Interviewer: The target is an L,D-TPase catalytic domain-containing protein from Cyanobacteriota.

Target sequence: MKWILAFVSVWVFFGETQAIAVPDWRSTAEITLSEPQTNEIRVVVRPKLRRVYLYEGKVIIASYAIAIGKPGWETPPGQYQIFSKEVNPVFKNFKTGKMIQPGPNNPLGVRWIGFWTDGKTQLGFHGTNEPELIGQAVSHGCIRMRNKDVVALFEKVSIGTPVIVE

Starting minibinder: DFRTTTWNVTVKTDEGEMKAILIRQKEGDNVTYNLMAVHKGKMYIIPFKKMSQFAAKALELFDMVQ

Predicted complex (target, then binder):
């Protein structure tokens, strides 16, 4: 049909999926993509400063005090992507298998944001039941935040958001 | 400047369905892609450089999580 092509450029932001061509030997497979979402959000952890910074482009739009890994347990420097987010996480002690339900005694506090794994364990940002330790090098590699601060961070980041640990 | 673009990905075959996230990161002229899925608590990620590789990488990821 002729010249509905001008129509396409008006489109296009309302959650339309796109079918993706597949190899002939997988012609029964269907691959679809959503509309893209683009932003300039990244998270930069500066352990020596005991701070995390939320960037949008080149602008720091928030920063928060953090507790970091103790000597020998530093969060590995590098570039990562957020791969999990959880509201009111359950704590599991990997050594004992003990589980602590959400609540005031849960050492993860009210949010979990995972960005690192070795296949066995994960590291991430989380809240705390011990806010007095914020600013100290006391963890086994996770980045601890006051509960109000990790909630604020959680609302600004998405799966795929870059995390840079310096 | 630094930009992150994400898409939700669905792969359907006769064998099942996988949901994944495609992540493009652009820093200046440097562009990288990561295709990421979580299955039974395990994270799978496949990096690649060109969007023309996406369909093959998505099928590769689908086969990994089966």
């Amino acid at each position: 049909m002729k010249w509905i092509l001008a129509f396409v450029s008006v489109w296009v932001f309302f959650g339309e999926t796109q079918a993706i061509a597949v190899p002939d030997w997988r012609s029964t497979a269907e691959i679809t993509l959503s509309e893209p979402q683009t932003n300039e959000i990244r998270v930069v952890v500066r352990p020596k400063l005991r701070r995390v910074y939320l960037y949008e482009g080149k602008v720091i739009i928030a920063s928060y005090a953090i507790a970091i890994g103790k000597p020998g347990w530093e969060t590995p420097p590098g570039q990562y992507q957020i791969f999990s987010k959880e509201v009111n996480p359950v704590f599991k002690n990997f050594k004992t298998g003990k589980m602590i339900q959400p609540g005031p005694n849960n050492p993860l506090g009210v949010r979990w944001i995972g960005f690192w794994t070795d296949g066995k364990t994960q590291l991430g940002f989380h809240g705390t039941n011990e806010p007095e330790l914020i600013g100290q090098a006391v963890s086994h590699g996770c980045i601890r935040m006051r509960n109000k601060d990790v909630v604020a961070l959680f609302e600004k980041v998405s799966i795929g958001t870059p995390v840079i640990v310096e | 400047d630094f930009r992150t673009t994400t898409w939700n990905v669905t792969v359907k075959t006769d064998e099942g369905e996988m949901k994944a996230i495609l992540i493009r990161q652009k820093e200046g002229d440097n562009v990288t892609y990561n295709l990421m899925a979580v299955h039974k608590g395990k994270m799978y990620i496949i990096p690649f450089k060109k969007m023309s590789q996406f369909a093959a990488k998505a099928l590769e990821l689908f086969d990994m999580v089966q």

Designer: Every structure and binding effect here is a computational prediction, not a measurement.

Interviewer: What do R to T at binder position 3 and Q to E at position 25 do?

Designer: Predicted binding is about the same, so the starting design remains the incumbent, the one to beat. On the binder's first strand, T3 keeps contact with target T38 but loses arginine's salt bridge to target E40, which seems dispensable here. Position 25, on the second strand, only grazes the target either way.

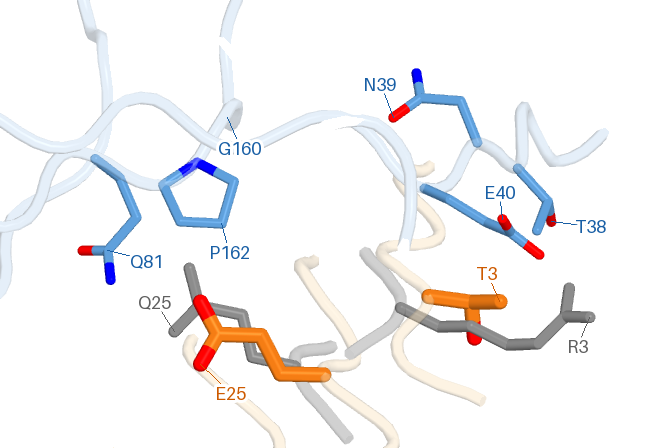
R to T at position 3 and Q to E at position 25 near target T38, E40 and Q81, with old side chains gray, new ones orange and target residues blue. Throughout, dashed lines are the polar contacts of just the one model drawn; the description keeps to bonds found in a majority of the models.

Interviewer: And Q to M at position 25 with A to R at position 58?

Designer: That mutant is far less likely to bind, by the model. M25 rests against target Q81, but the binder's helix loses contact with target I20 and P23. Its R58 still meets target I31, where a long, charged side chain may fit poorly.

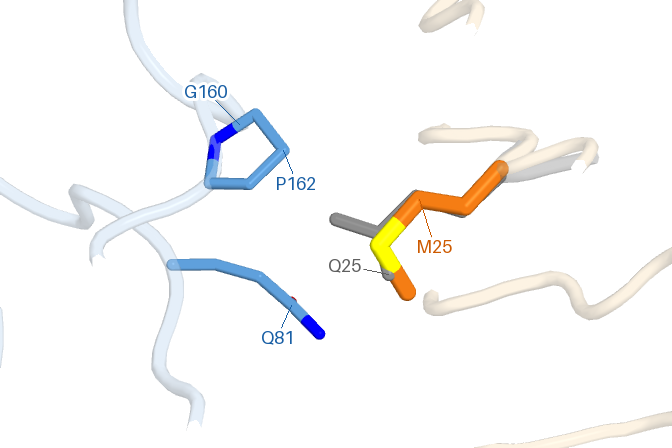
Q to M at position 25, with target Q81, G160 and P162.

Interviewer: What about F to P at position 2 and A to D at position 55?

Designer: Predicted binding is much weaker, and the binder cannot be placed reliably. F2 normally lies against target R42 and P162. Proline removes that aromatic ring and suits strands poorly, while aspartate puts charge on the helix near target I20 and I31. Either could hurt.

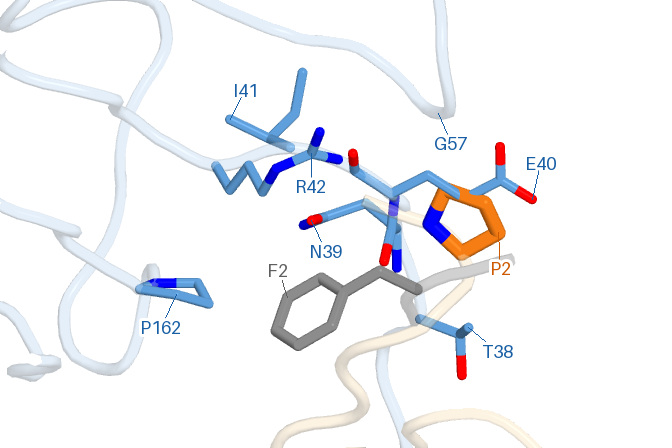
F to P at position 2, overlaid on the incumbent's pose, with target E40, R42 and P162.

Interviewer: L to Y at position 22, with M to Q at position 36?

Designer: Predicted binding weakens. Position 22 hardly reaches target L33 in either form. On the third strand, glutamine gives up methionine's packing against target F83, a ring that probably prefers a nonpolar neighbor.

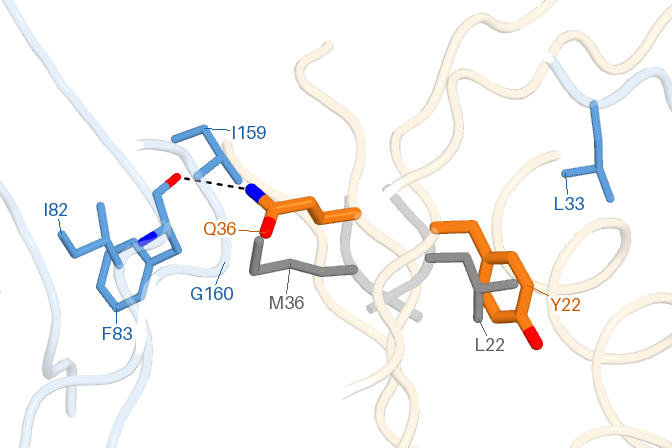
L to Y at position 22 and M to Q at position 36, with target L33 and F83.

Interviewer: How do T to H at position 4 and W to I at position 7 fare?

Designer: The model makes binding far less likely. The binder shifts, and position 4 trades its backbone hydrogen bond with target N39 for contacts with target Y80 and W116. I7 retains target L33 but loses P36. Either mutation may unsettle the first strand's pairing with the target.

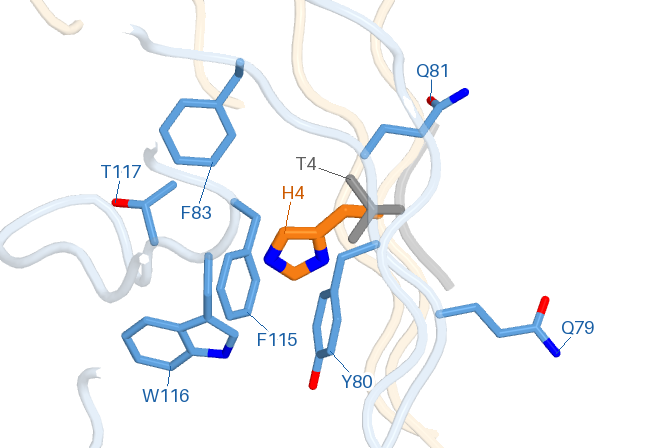
T to H at position 4, with the old binder overlaid on the new pose near target Y80 and W116.

Interviewer: T to S at position 6 and V to L at position 9?

Designer: This pair has weaker predicted binding. S6 keeps the backbone hydrogen bond to target Q37, but L9 loses valine's close fit against target L33. Both mutations remove beta-branched residues, which generally favor strands, and that may contribute.

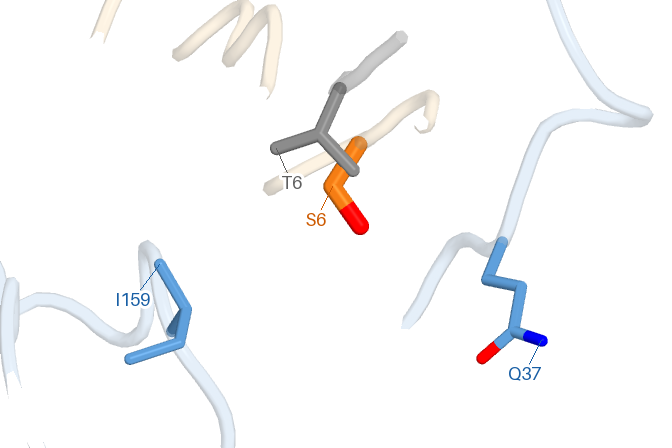
T to S at position 6, with target Q37 and I159.

Interviewer: Suppose it is T to D at position 6, with M to Q at position 43?

Designer: Predicted binding falls sharply, leaving no trustworthy arrangement of the complex. Aspartate may disturb the strand's pairing with target Q37, and glutamine may be too polar to replace the fourth strand's M43 against target F83.

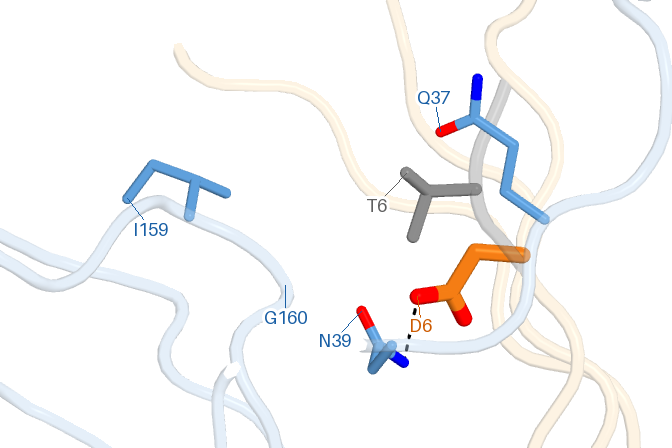
T to D at position 6, with target Q37, N39 and I159.

Interviewer: What follows from F to Y at position 2 and Q to R at position 25?

Designer: Much weaker predicted binding. Y2 loses phenylalanine's contact with target R42 and only skims P162, while R25 brushes target Y80 and Q81. The lost packing is a plausible cause, though arginine could share the blame.

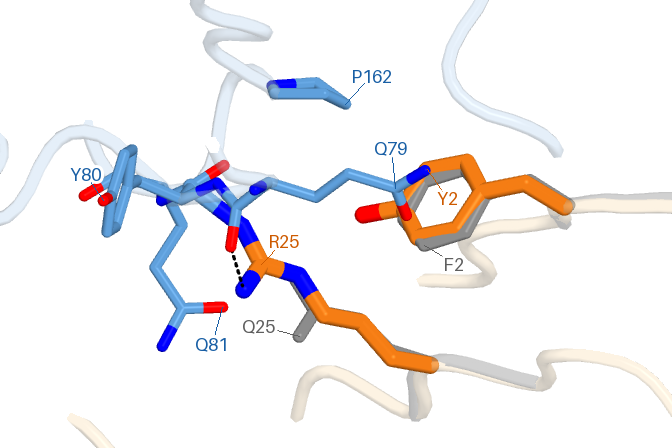
F to Y at position 2 and Q to R at position 25, with the old binder overlaid on the new pose near target Q81 and P162.

Interviewer: In the helix, F to V at position 54 and A to G at position 55?

Designer: Predicted binding is essentially unchanged, and the incumbent stays. V54 keeps target I20 but lets go of I31 and L33, while position 55 remains peripheral. The large ring at 54 appears optional.

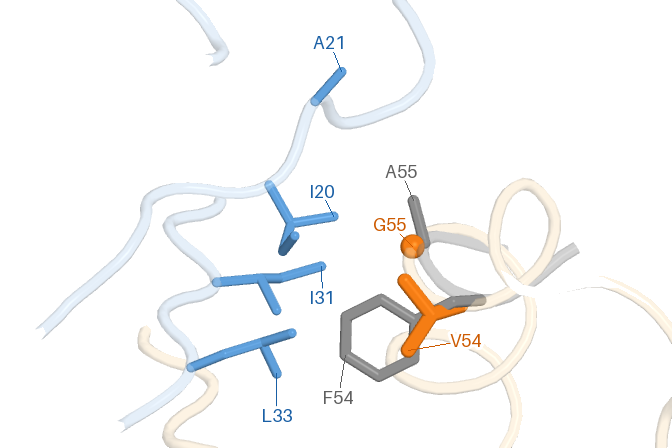
F to V at position 54 and A to G at position 55, with target I20, I31 and L33.

Interviewer: T to N at position 6, plus D to Q at position 63?

Designer: By the model, this mutant is less likely to bind. N6 adds a hydrogen bond to the backbone of target I159. On the helix, Q63 gains target W25 but replaces a salt bridge to target R26 with a hydrogen bond. Losing that charge pair, or threonine's strand preference, may outweigh the gains.

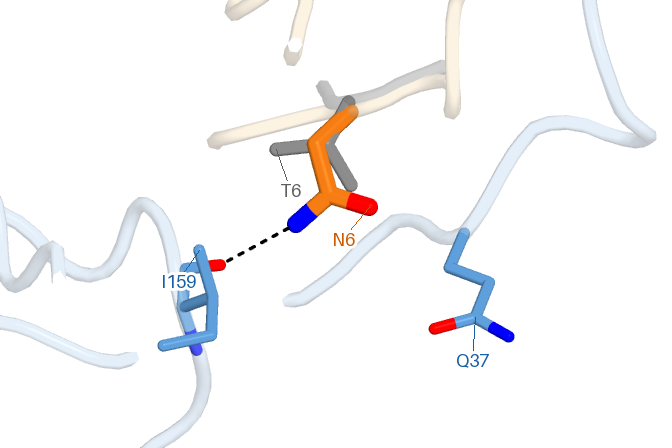
T to N at position 6, with target Q37 and I159.

Interviewer: How about I to W at position 21 and A to P at position 55?

Designer: Predicted binding is stronger, and this becomes the incumbent. On the second strand, W21 covers target I159 as isoleucine does, while P55 scarcely meets the target. Elsewhere, binder T13 gains target W25, and binder D14 gains a backbone hydrogen bond to target T28. Tryptophan may bury more surface, or proline may adjust the helix; their effects aren't separated.

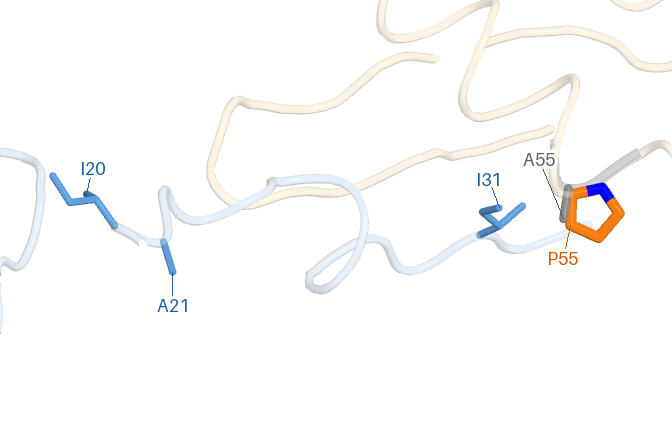
A to P at position 55, with target I20, A21 and I31.

Interviewer: From there, T to K at position 5 and F to Y at position 62?

Designer: Binding becomes much less likely, by the model. K5 loses threonine's hydrogen bond to target T38, and the helix's Y62 no longer settles against target W25. Either loss could matter.

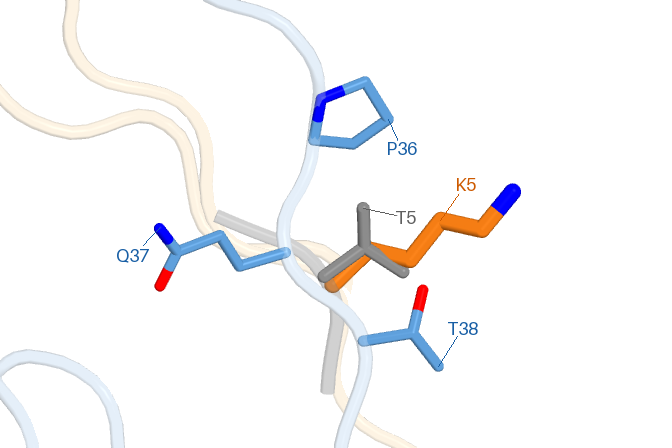
T to K at position 5, with target P36, Q37 and T38.

Interviewer: V to I at position 11 with L to K at position 59?

Designer: The prediction is weaker binding. I11 adds contact with target W25, but K59 loses leucine's contacts with target R26 and I31. Lysine's positive charge probably sits badly beside an arginine and a nonpolar patch.

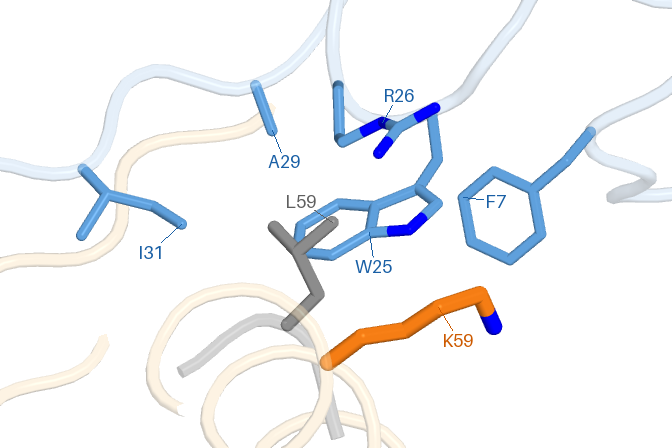
L to K at position 59, with target W25, R26 and I31.

Interviewer: And F to P at position 2, now with F to L at position 62?

Designer: Predicted binding drops steeply. P2 loses the packing against target R42 and P162, and L62 loses target W25. That suggests at least one of the phenylalanines is important.

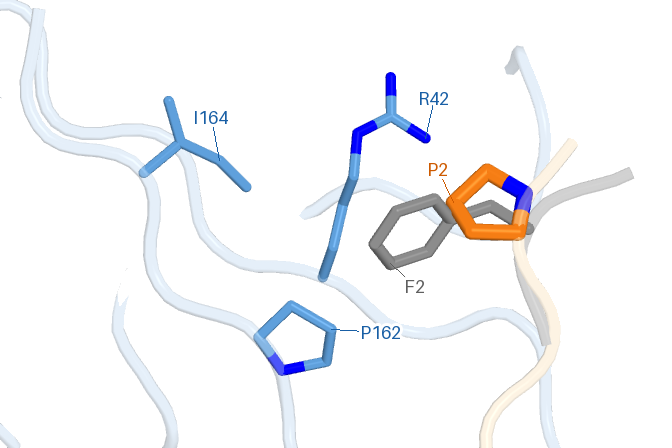
F to P at position 2, with target R42 and P162.

Interviewer: N to P at position 8 and K to D at position 49?

Designer: This one is far less likely to bind, by the model, and its placement is uncertain. In the incumbent, loop residue K49 has no consistent target partner, whereas N8 pairs backbone to backbone with target S34. Proline lacks an amide hydrogen and probably interrupts that pairing.

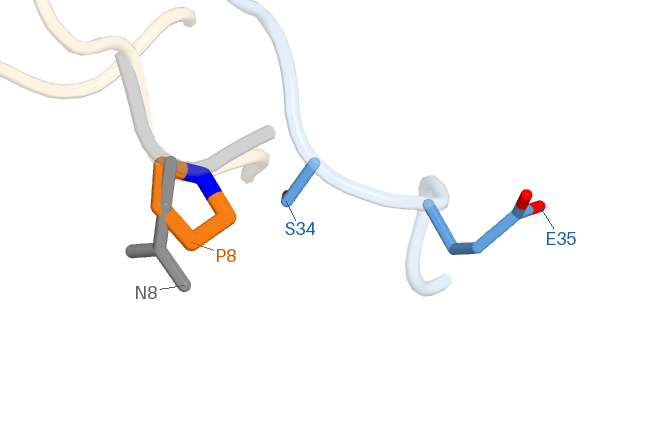
N to P at position 8, overlaid on the incumbent's pose, with target S34 and E35.

Interviewer: What of N to K at position 8 and Q to Y at position 25?

Designer: They strengthen predicted binding, and both carry forward. K8 preserves the backbone bonds to target S34. Y25 keeps the hydrogen bond to target G160's backbone, adds one to Q81 and leans against P162. A ring bearing a hydroxyl seems suited to this partly polar surface, though lysine may contribute.

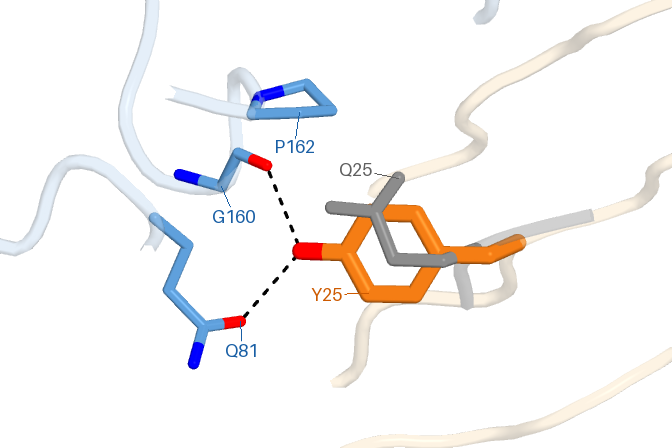
Q to Y at position 25, with target Q81, G160 and P162.

Interviewer: T to V at position 4 and M to L at position 36?

Designer: The mutant is more likely to bind, by the model, and takes over as incumbent. V4 keeps the backbone bond with target N39 and adds packing against target P162. L36 takes methionine's place against target F83. Both plausibly offer a snug nonpolar fit, with valine retaining threonine's branching.

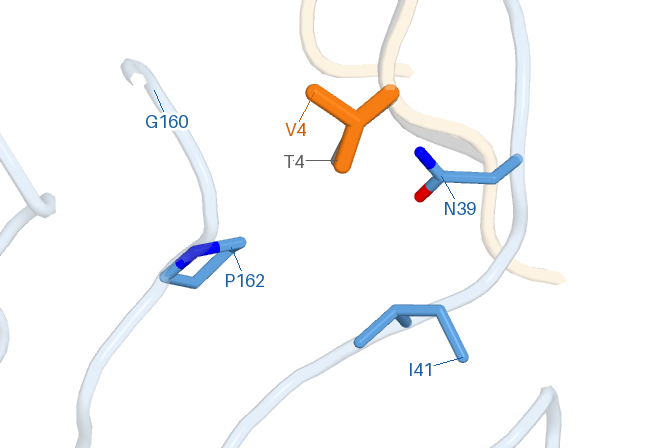
T to V at position 4, with target N39 and P162.

Interviewer: W to L at position 21 and L to M at position 36?

Designer: Predicted binding is far weaker. The two positions still meet target I159 and F83, so those contacts don't explain it. Binder N34 and G41 lose hydrogen bonds to target Q81 and Q122, perhaps reflecting a subtle change in seating.

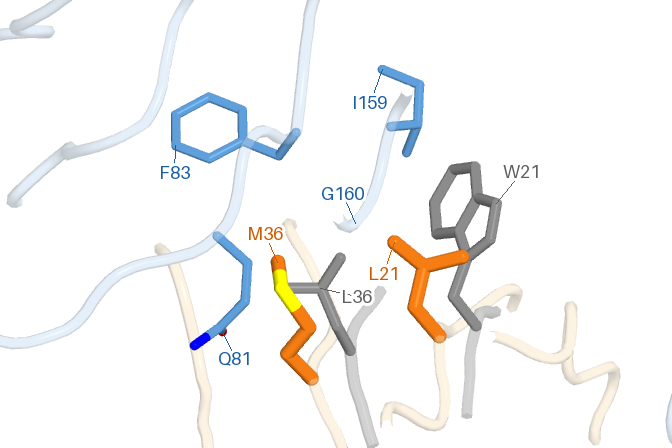
W to L at position 21 and L to M at position 36, with target F83 and I159.

Interviewer: Which design is best overall?

Designer: The one carrying V4, K8, W21, Y25, L36 and P55. Its predicted binding is far stronger than the starting design's, and its interface is modelled with confidence.

Its sequence: DFRVTTWKVTVKTDEGEMKAWLIRYKEGDNVTYNLLAVHKGKMYIIPFKKMSQFPAKALELFDMVQ

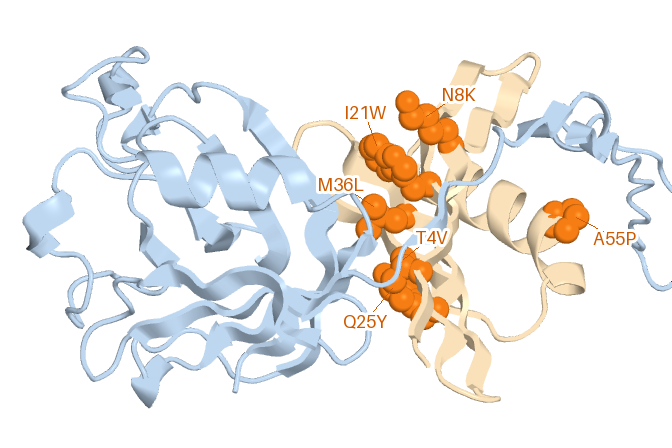
The whole final complex, with the target pale blue, the binder pale orange and side chains that differ from the start as orange spheres.

Interviewer: So what does this target want from a binder?

Designer: The predictions favor an unbroken first strand, with binder positions 4, 6, 8, 10 and 12 pairing along the target's backbone from N39 to E30. Beta-branched residues suit 4, 5, 6 and 9.

Around that strand, they favor F2 and V4 against target P162, W21 against target I159, and Y25 both packing and hydrogen bonding at target G160. Nonpolar side chains at 36 and 43 suit target F83. On the helix, hydrophobic L59 and F62 cover target W25, and acidic D63 pairs with target R26.

They disfavor proline in the first strand, glutamine facing target F83, and charge at 55, 58 or 59 near target I31. Because the mutations come in pairs, each single-position preference remains an inference.